The surface this binder covers on the bacterial antitoxin ParD consists of two helical stretches and the loop that joins them. Both helices mix nonpolar side chains with charged ones, while the loop is largely polar.

The target sequence is: MAMVKKSITVTAQQEKWMQAQLASGNYASDSELLRDLIRKEQMRASEIEAIRMKLIEAEKSGLSDKSPSQMLASFKEEASKDGKL

The starting design, a minibinder of 68 residues in three helices, is: GSRIEFKEELIRQMREFFKEQGKDEKEFDEKLERVDELEEEYGMDKDDKGYKRFEEVAFKIIFMKIIQ

A model of the two together, with the target as the first chain:
């Protein structure tokens, strides 16, 4: 994997927090900590995009007139068919 | 009812069901934050029928994830 070097500056409060993370043994270096934070944000954004794509597809397929109770019942029915309830 | 009233009632009923099933309510709250982010981006406050479809899609995904 190709690595790219970046130089950054952080606030004193950020530095204090980062050093606490290293002292706790959760991360071996500032670089490892930052790579993990970036990875986690990328995963969060990917989850949101996956939901957005399904909303776009649902808009093409029609409108819902269900009440809250009817929606929940439909979720339960589908989960039961899948063996999850 | 308004979009907020519909959403709040759906959340209330889902939370009660998750309690009955012994599921983690903290996980539900975290996933609700993702839905709130999407509602702001998607602009769901313009059409009563539009928000019900949004709620159906988004909350179904959440329901299936938590129940599994």
């Amino acid at each position: 994997m190709a690595m790219v070097k970046k130089s950054i500056t952080v606030t004193a409060q950020q530095e204090k927090w980062m050093q606490a993370q290293l002292a706790s043994g959760n991360y071996a270096s500032d670089s490892e900590l930052l790579r993990d934070l970036i990875r986690k944000e990328q995963m969060r954004a990917s989850e949101i995009e996956a939901i957005r794509m399904k909303l776009i597809e649902a808009e093409k397929s029609g409108l819902s007139d269900k009440s809250p109770s009817q929606m929940l019942a439909s979720f339960k029915e589908e989960a039961s068919k899948d063996g999850k309830l | 009812g308004s979009r907020i009233e519909f959403k709040e009632e759906l959340i209330r009923q889902m939370r009660e069901f998750f309690k009955e099933q012994g599921k983690d309510e903290k996980e539900f709250d975290e996933k609700l934050e993702r839905v709130d982010e999407l509602e702001e981006e998607y602009g769901m406050d313009k059409d009563d029928k539009g928000y019900k479809r949004f709620e159906e899609v988004a909350f179904k995904i959440i329901f299936m994830k938590i129940i599994q």

All structures and outcomes described here come from computation, and none from measurement. Each candidate is made from the best design so far and compared with it.

At the start, the binder's first helix lies along the target from Ser67 to Lys76, and its second meets the stretch from Arg44 to Arg52. Its third helix reaches both target helices and the loop between them.

The first candidate swaps binder Phe17 to Gln and Phe59 to Tyr, and it ranks far worse. In the starting design, Phe17 rests against target Lys76 and Leu85, and Phe59 against target Phe75. After the swaps the binder cannot be placed reliably, so there are no new contacts to inspect. Both changes bring polar groups into largely nonpolar contacts, a plausible cause, but their effects cannot be separated. Both phenylalanines stay.

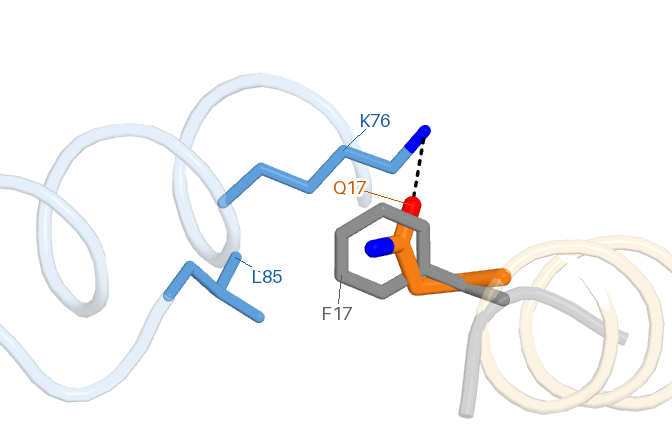
Binder Phe17 to Gln beside target Lys76 and Leu85, with the old side chain in gray, the new one in orange and target residues in blue. Only one of the repeated predictions is pictured each time, with dashes for its possible hydrogen bonds; the text follows the consensus of the predictions, so the two can differ.

With binder Glu55 to Leu, predicted affinity increases. The glutamate only grazes target Met71, and the leucine has no lasting contact with the target, so direct packing does not explain the gain. Elsewhere, binder Glu56 now reaches target Phe75, and binder Glu37 reaches target Ile48. Removing a charge here may help the third helix settle. Leu55 is carried forward.

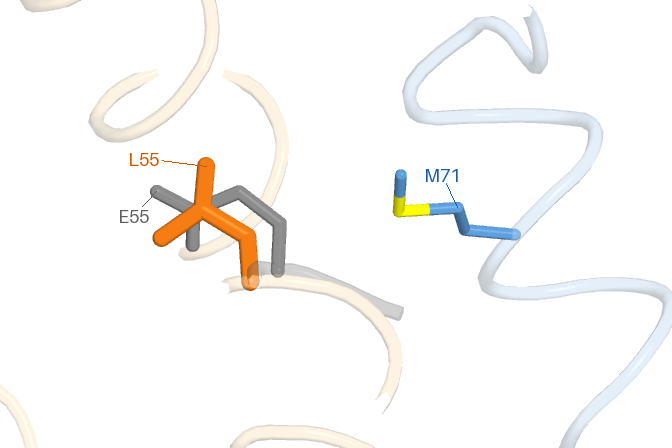
Binder Glu55 to Leu, shown with target Met71.

Three binder swaps together, Leu10 to Pro, Arg34 to Glu and Glu37 to Met, are predicted to weaken binding. In the best design so far, Arg34 forms a salt bridge with target Glu47, and Glu37 forms one with target Arg44. Both bridges disappear, and the new Glu34 sits close to the like charge of target Glu47. Pro10 still touches target Pro68 and Met71, although proline tends to disturb a helix. Any of these changes could contribute, and none is kept.

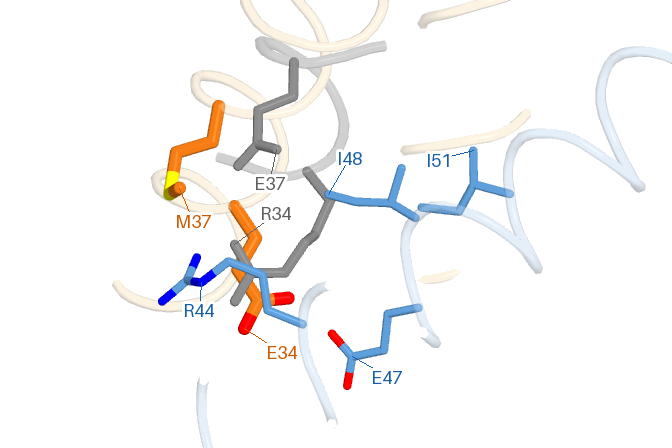
Binder Arg34 to Glu and Glu37 to Met, with target Arg44, Glu47, Ile48 and Ile51.

Swapping binder Gln13 to Asp leaves the ranking about the same. Glutamine hydrogen-bonds to target Ser69, whereas the shorter aspartate only brushes target Pro68, Ser69 and Leu72. That hydrogen bond appears to add little, as often happens when water can satisfy the same groups. The design retains Gln13.

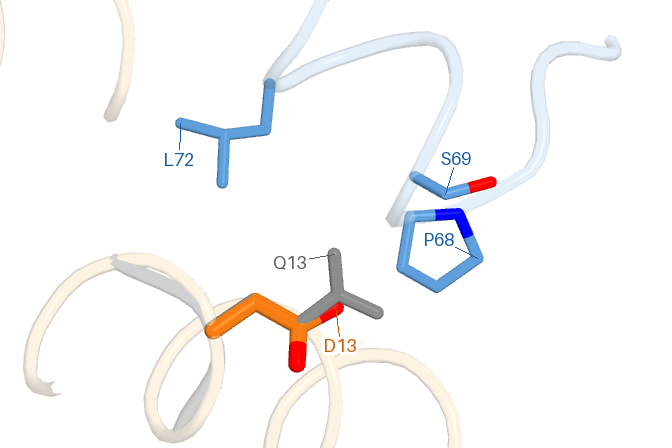
Binder Gln13 to Asp near target Pro68, Ser69 and Leu72.

When binder Arg53 is swapped to Tyr, predicted affinity decreases sharply. Arginine extends from the third helix to the target's loop, hydrogen-bonding to Ser61 and lying against Leu63 and Ser64. Tyrosine instead bonds to the backbone of target Lys54 and touches target Leu55, Ala58 and Leu63. Farther away, the salt bridge from binder Lys31 to target Glu47 is lost, although other contacts form. A rigid ring seems to suit this site less well than a flexible, positive side chain, and the swap is dropped.

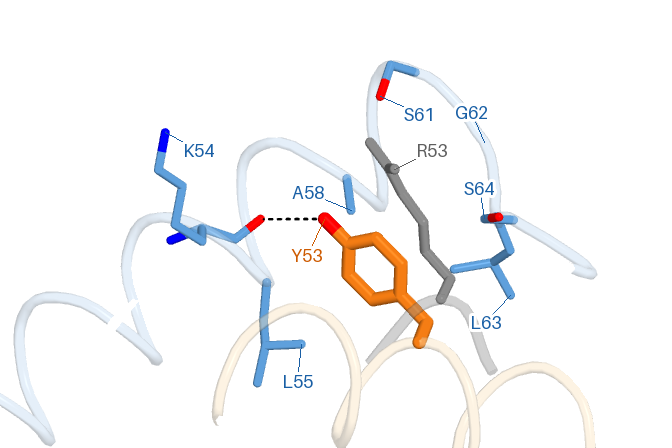
Binder Arg53 to Tyr, with target Lys54, Leu55, Ala58 and the loop from Ser61 to Ser64.

A candidate combining binder Met14 to Leu with Arg53 to Lys ranks about level with the best design so far. Lysine reproduces the arginine's hydrogen bond to target Ser61 and its contacts with target Leu63 and Ser64, which suggests that it is an adequate substitute. In the first helix, Leu14 settles against target Phe75, which methionine hardly reaches, but the pair brings no net benefit. Neither swap is adopted here.

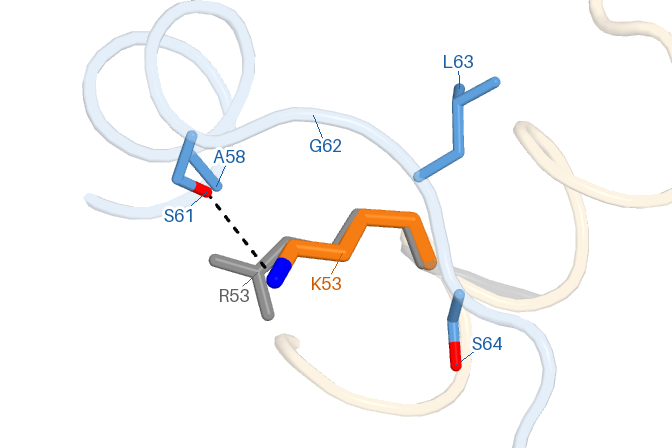
Binder Arg53 to Lys, with target Ala58, Ser61, Leu63 and Ser64.

Binder Lys60 to Tyr, together with Ile67 to Leu, ranks worse. Lys60 lies against target Phe75 and Glu78 and ends in a salt bridge with the latter. Tyrosine preserves the packing but cannot supply the charge. Near the end of the third helix, Leu67 loses the hold that isoleucine has on target Lys84 and Leu85, and the bridge from binder Lys31 to target Glu47 also goes. Lost charge pairing is a reasonable explanation, though this candidate does not isolate it. Both swaps are discarded.

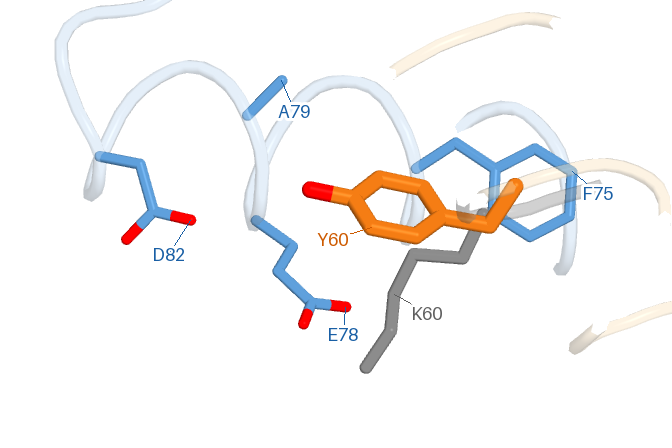
Binder Lys60 to Tyr beside target Phe75, Glu78, Ala79 and Asp82.

The single swap of binder Met64 to Asn is predicted to weaken binding greatly. Methionine lies against Glu78 and Ala79 on the target helix that follows the loop. With asparagine, no dependable arrangement of the complex emerges. A short polar amide probably cannot fill the space of the long nonpolar side chain, and it is costly to bury without hydrogen-bond partners. Met64 stays.

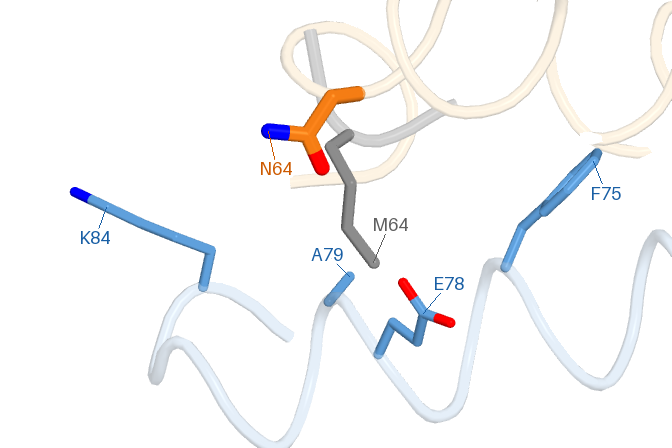
Binder Met64 to Asn, with target Phe75, Glu78, Ala79 and Lys84.

Next comes binder Lys65 to Met, which is predicted to strengthen binding. Lysine makes no consistent contact with the target, whereas methionine leans against target Glu47. Even a charged residue offers methylene groups for packing, and the new contact may exploit them. Binder Gln68 lets go of target Lys84 without cancelling the gain. Met65 joins Leu55 in the best design so far.

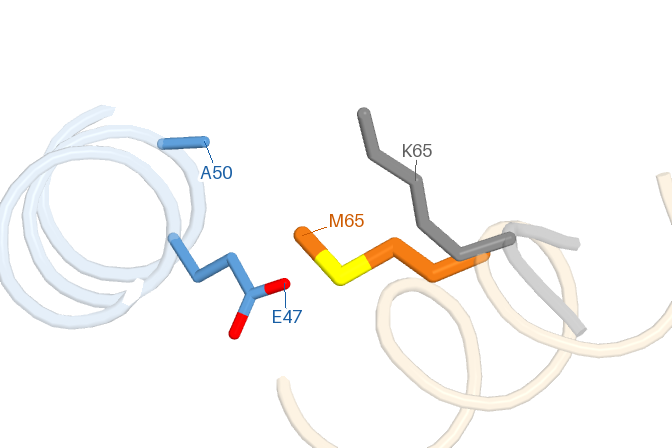
Binder Lys65 to Met near target Glu47 and Ala50.

The candidate with binder Tyr42 to Phe, Lys52 to Leu and Val57 to Thr ranks better. Each new side chain keeps its predecessor's partners and extends its reach. Phe42 adds target Ile56 to Arg52 and Leu55, Leu52 adds target Met71 to Ser64, and Thr57 adds target Ala58 to Lys54 and Leu55. Binder Arg53 also shifts, giving up its earlier hydrogen bond to target Ser61 and gaining one to the backbone of target Ala58. Broader packing plausibly accounts for the result, but no single swap can take the credit. All three are carried forward.

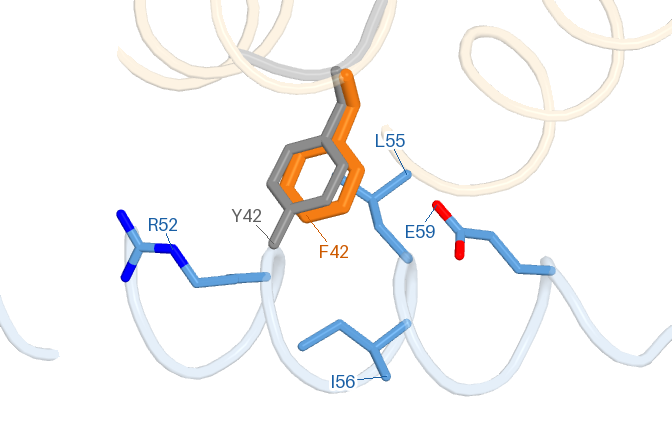
Binder Tyr42 to Phe, with target Arg52, Leu55, Ile56 and Glu59.

With binder Leu10 to Val and Met14 to Tyr, predicted affinity decreases. Leu10 spans target Pro68 and Met71, while the shorter valine reaches only Pro68. Tyr14 makes firmer contact with target Leu72 and Phe75 than methionine does, but binder Leu52 comes away from target Ser64 and Met71. The cost may lie in poorer cover of target Met71, in valine's lower helix propensity or in the bulk of the new ring. The pair is set aside.

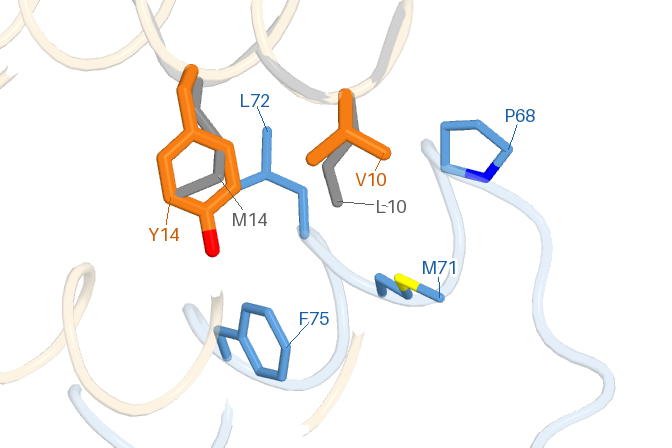
Binder Leu10 to Val and Met14 to Tyr, with target Pro68, Met71, Leu72 and Phe75.

Changing binder Lys31 to Leu gives a candidate that ranks far worse. Both side chains touch target Glu47 from the second helix, but only lysine can form a salt bridge with it. Binder Met65 also loses its contact with that glutamate, binder Arg53 loses its bond to the backbone of target Ala58, and binder Arg34 comes close to the like charge of target Arg44. Since this is a lone swap, it suggests that the charge pair helps to align the surrounding interface. Lys31 is retained.

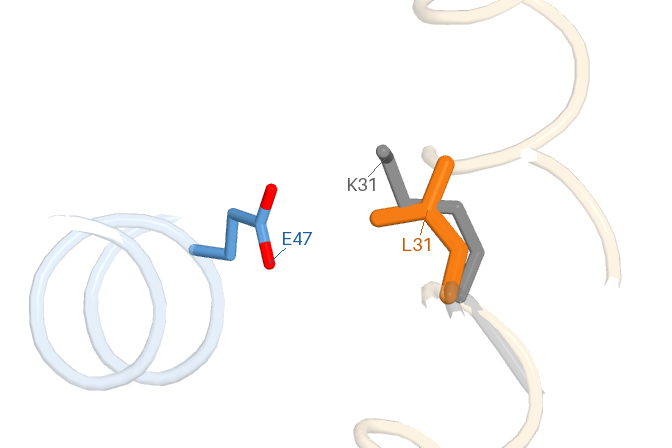
Binder Lys31 to Leu beside target Glu47.

Binder Arg53 to Leu is predicted to weaken binding. In the best design so far, arginine hydrogen-bonds to the target backbone at Ala58 and Ser61 and touches target Ala58, Glu59 and Leu63. Leucine keeps the contacts with Ala58 and Leu63, but its side chain cannot form hydrogen bonds. Taken with the tyrosine and lysine candidates, this points to a preference for a long, positively charged donor where the target helix turns into the loop. Leucine is not kept.

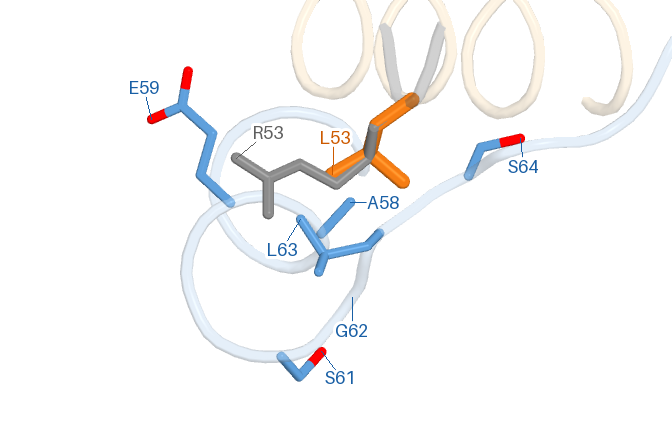
Binder Arg53 to Leu, with target Ala58, Glu59, Ser61 and Leu63.

Pairing binder Arg53 to Lys with Ile61 to Ser increases predicted affinity. Lys53 gives up the arginine's bond to target Ala58, but hydrogen-bonds to target Ser61 and touches target Ser64. Binder Ser61 keeps the isoleucine's contact with target Ile51 and loses the one with target Lys54, while binder Met65 now reaches target Ile51 as well. The smaller residue may make room for the methionine one helical turn away. Lysine's earlier appearance came in a different background and with another partner, so it cannot settle which swap matters here. Both are carried forward.

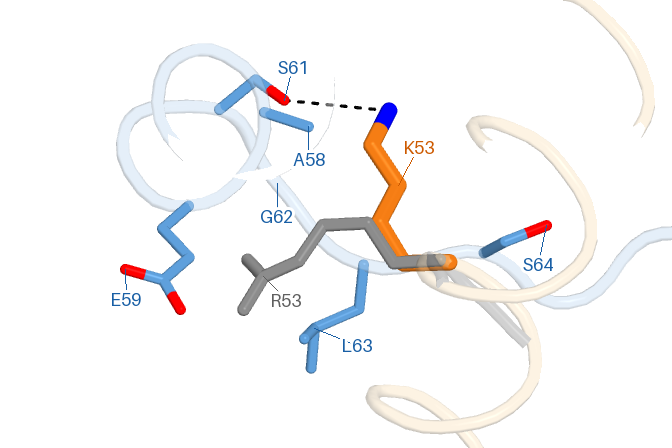
Binder Arg53 to Lys, with target Ala58, Glu59 and the loop from Ser61 to Ser64.

Swapping binder Leu52 to Lys, the starting residue, leaves predicted affinity essentially unchanged. Leucine touches target Ser64, Asp65 and Met71, and lysine keeps only Ser64. The extra packing therefore seems dispensable in this background, which hints that the earlier triple swap owes more to its other members. Leu52 remains in place.

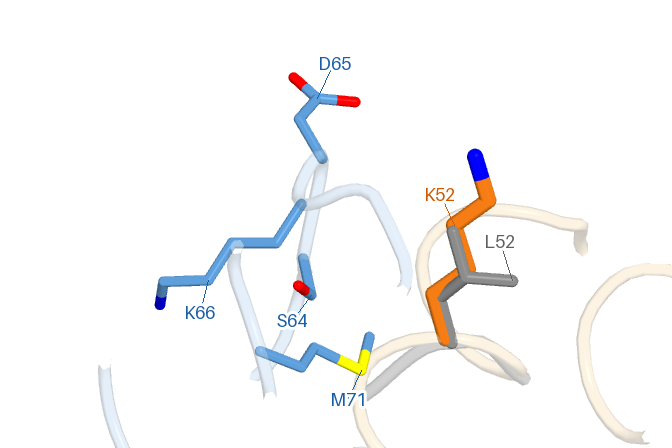
Binder Leu52 to Lys near target Ser64, Asp65, Lys66 and Met71.

Binder Ile67 to Leu, this time alone, ranks about the same. Leucine holds on to target Leu85 and loses target Lys84, so the end of the helix appears to accept either isomer. This makes Lys60 to Tyr the likelier cause of the earlier paired loss, although the surrounding design has since changed. Ile67 stays.

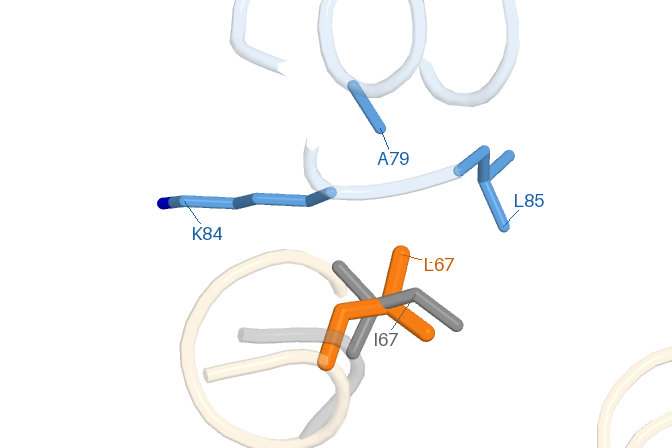
Binder Ile67 to Leu, with target Ala79, Lys84 and Leu85.

The best design overall carries Tyr42 to Phe, Lys52 to Leu, Arg53 to Lys, Glu55 to Leu, Val57 to Thr, Ile61 to Ser and Lys65 to Met. It ranks far better than the starting design, and its interface is predicted with confidence.

Its sequence is: GSRIEFKEELIRQMREFFKEQGKDEKEFDEKLERVDELEEEFGMDKDDKGYLKFLETAFKSIFMMIIQ

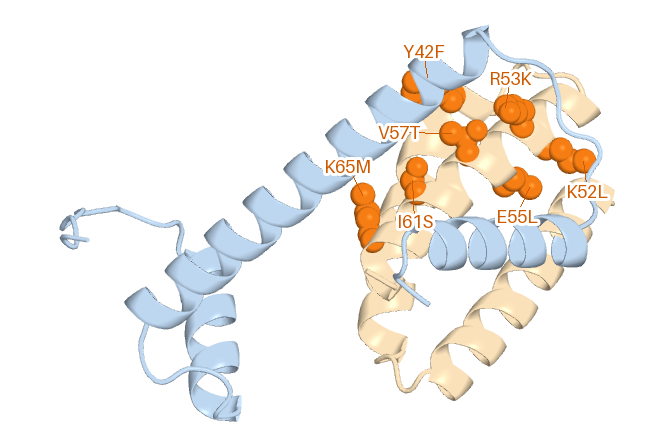
The whole final complex, with the target in pale blue, the binder in pale orange and the side chains that differ from the start as orange spheres.

Against this target, the predictions favor a nonpolar face along the helix that follows the loop. Binder Phe6 and Leu10 cover target Pro68 and Met71, binder Phe59, Phe63 and Met64 gather around target Phe75, and binder Phe17 and Ile67 meet target Leu85. On the target's preceding helix, Ile48, Ile51 and Leu55 are covered by binder Leu38, Phe42, Phe54 and Met65. Leucine at binder position 55 and methionine at 65 are each favored in their own right, whereas Phe42, Thr57 and Ser61 of the binder are supported only in combination with other swaps.

Around this packing, the predictions favor complementary charges. The clearest case is binder Lys31 opposite target Glu47, with less direct support for binder Arg34 at the same glutamate, binder Glu37 at target Arg44 and binder Lys60 at target Glu78. Binder position 53 does best with lysine or arginine reaching toward the target's loop, while positions 13, 52 and 67 tolerate the alternatives tried. The changes to avoid, as modelled, are polar replacements for binder Met64 or the Phe17 and Phe59 pair, tyrosine or leucine at 53, and swaps that keep a contact but sacrifice its salt bridge.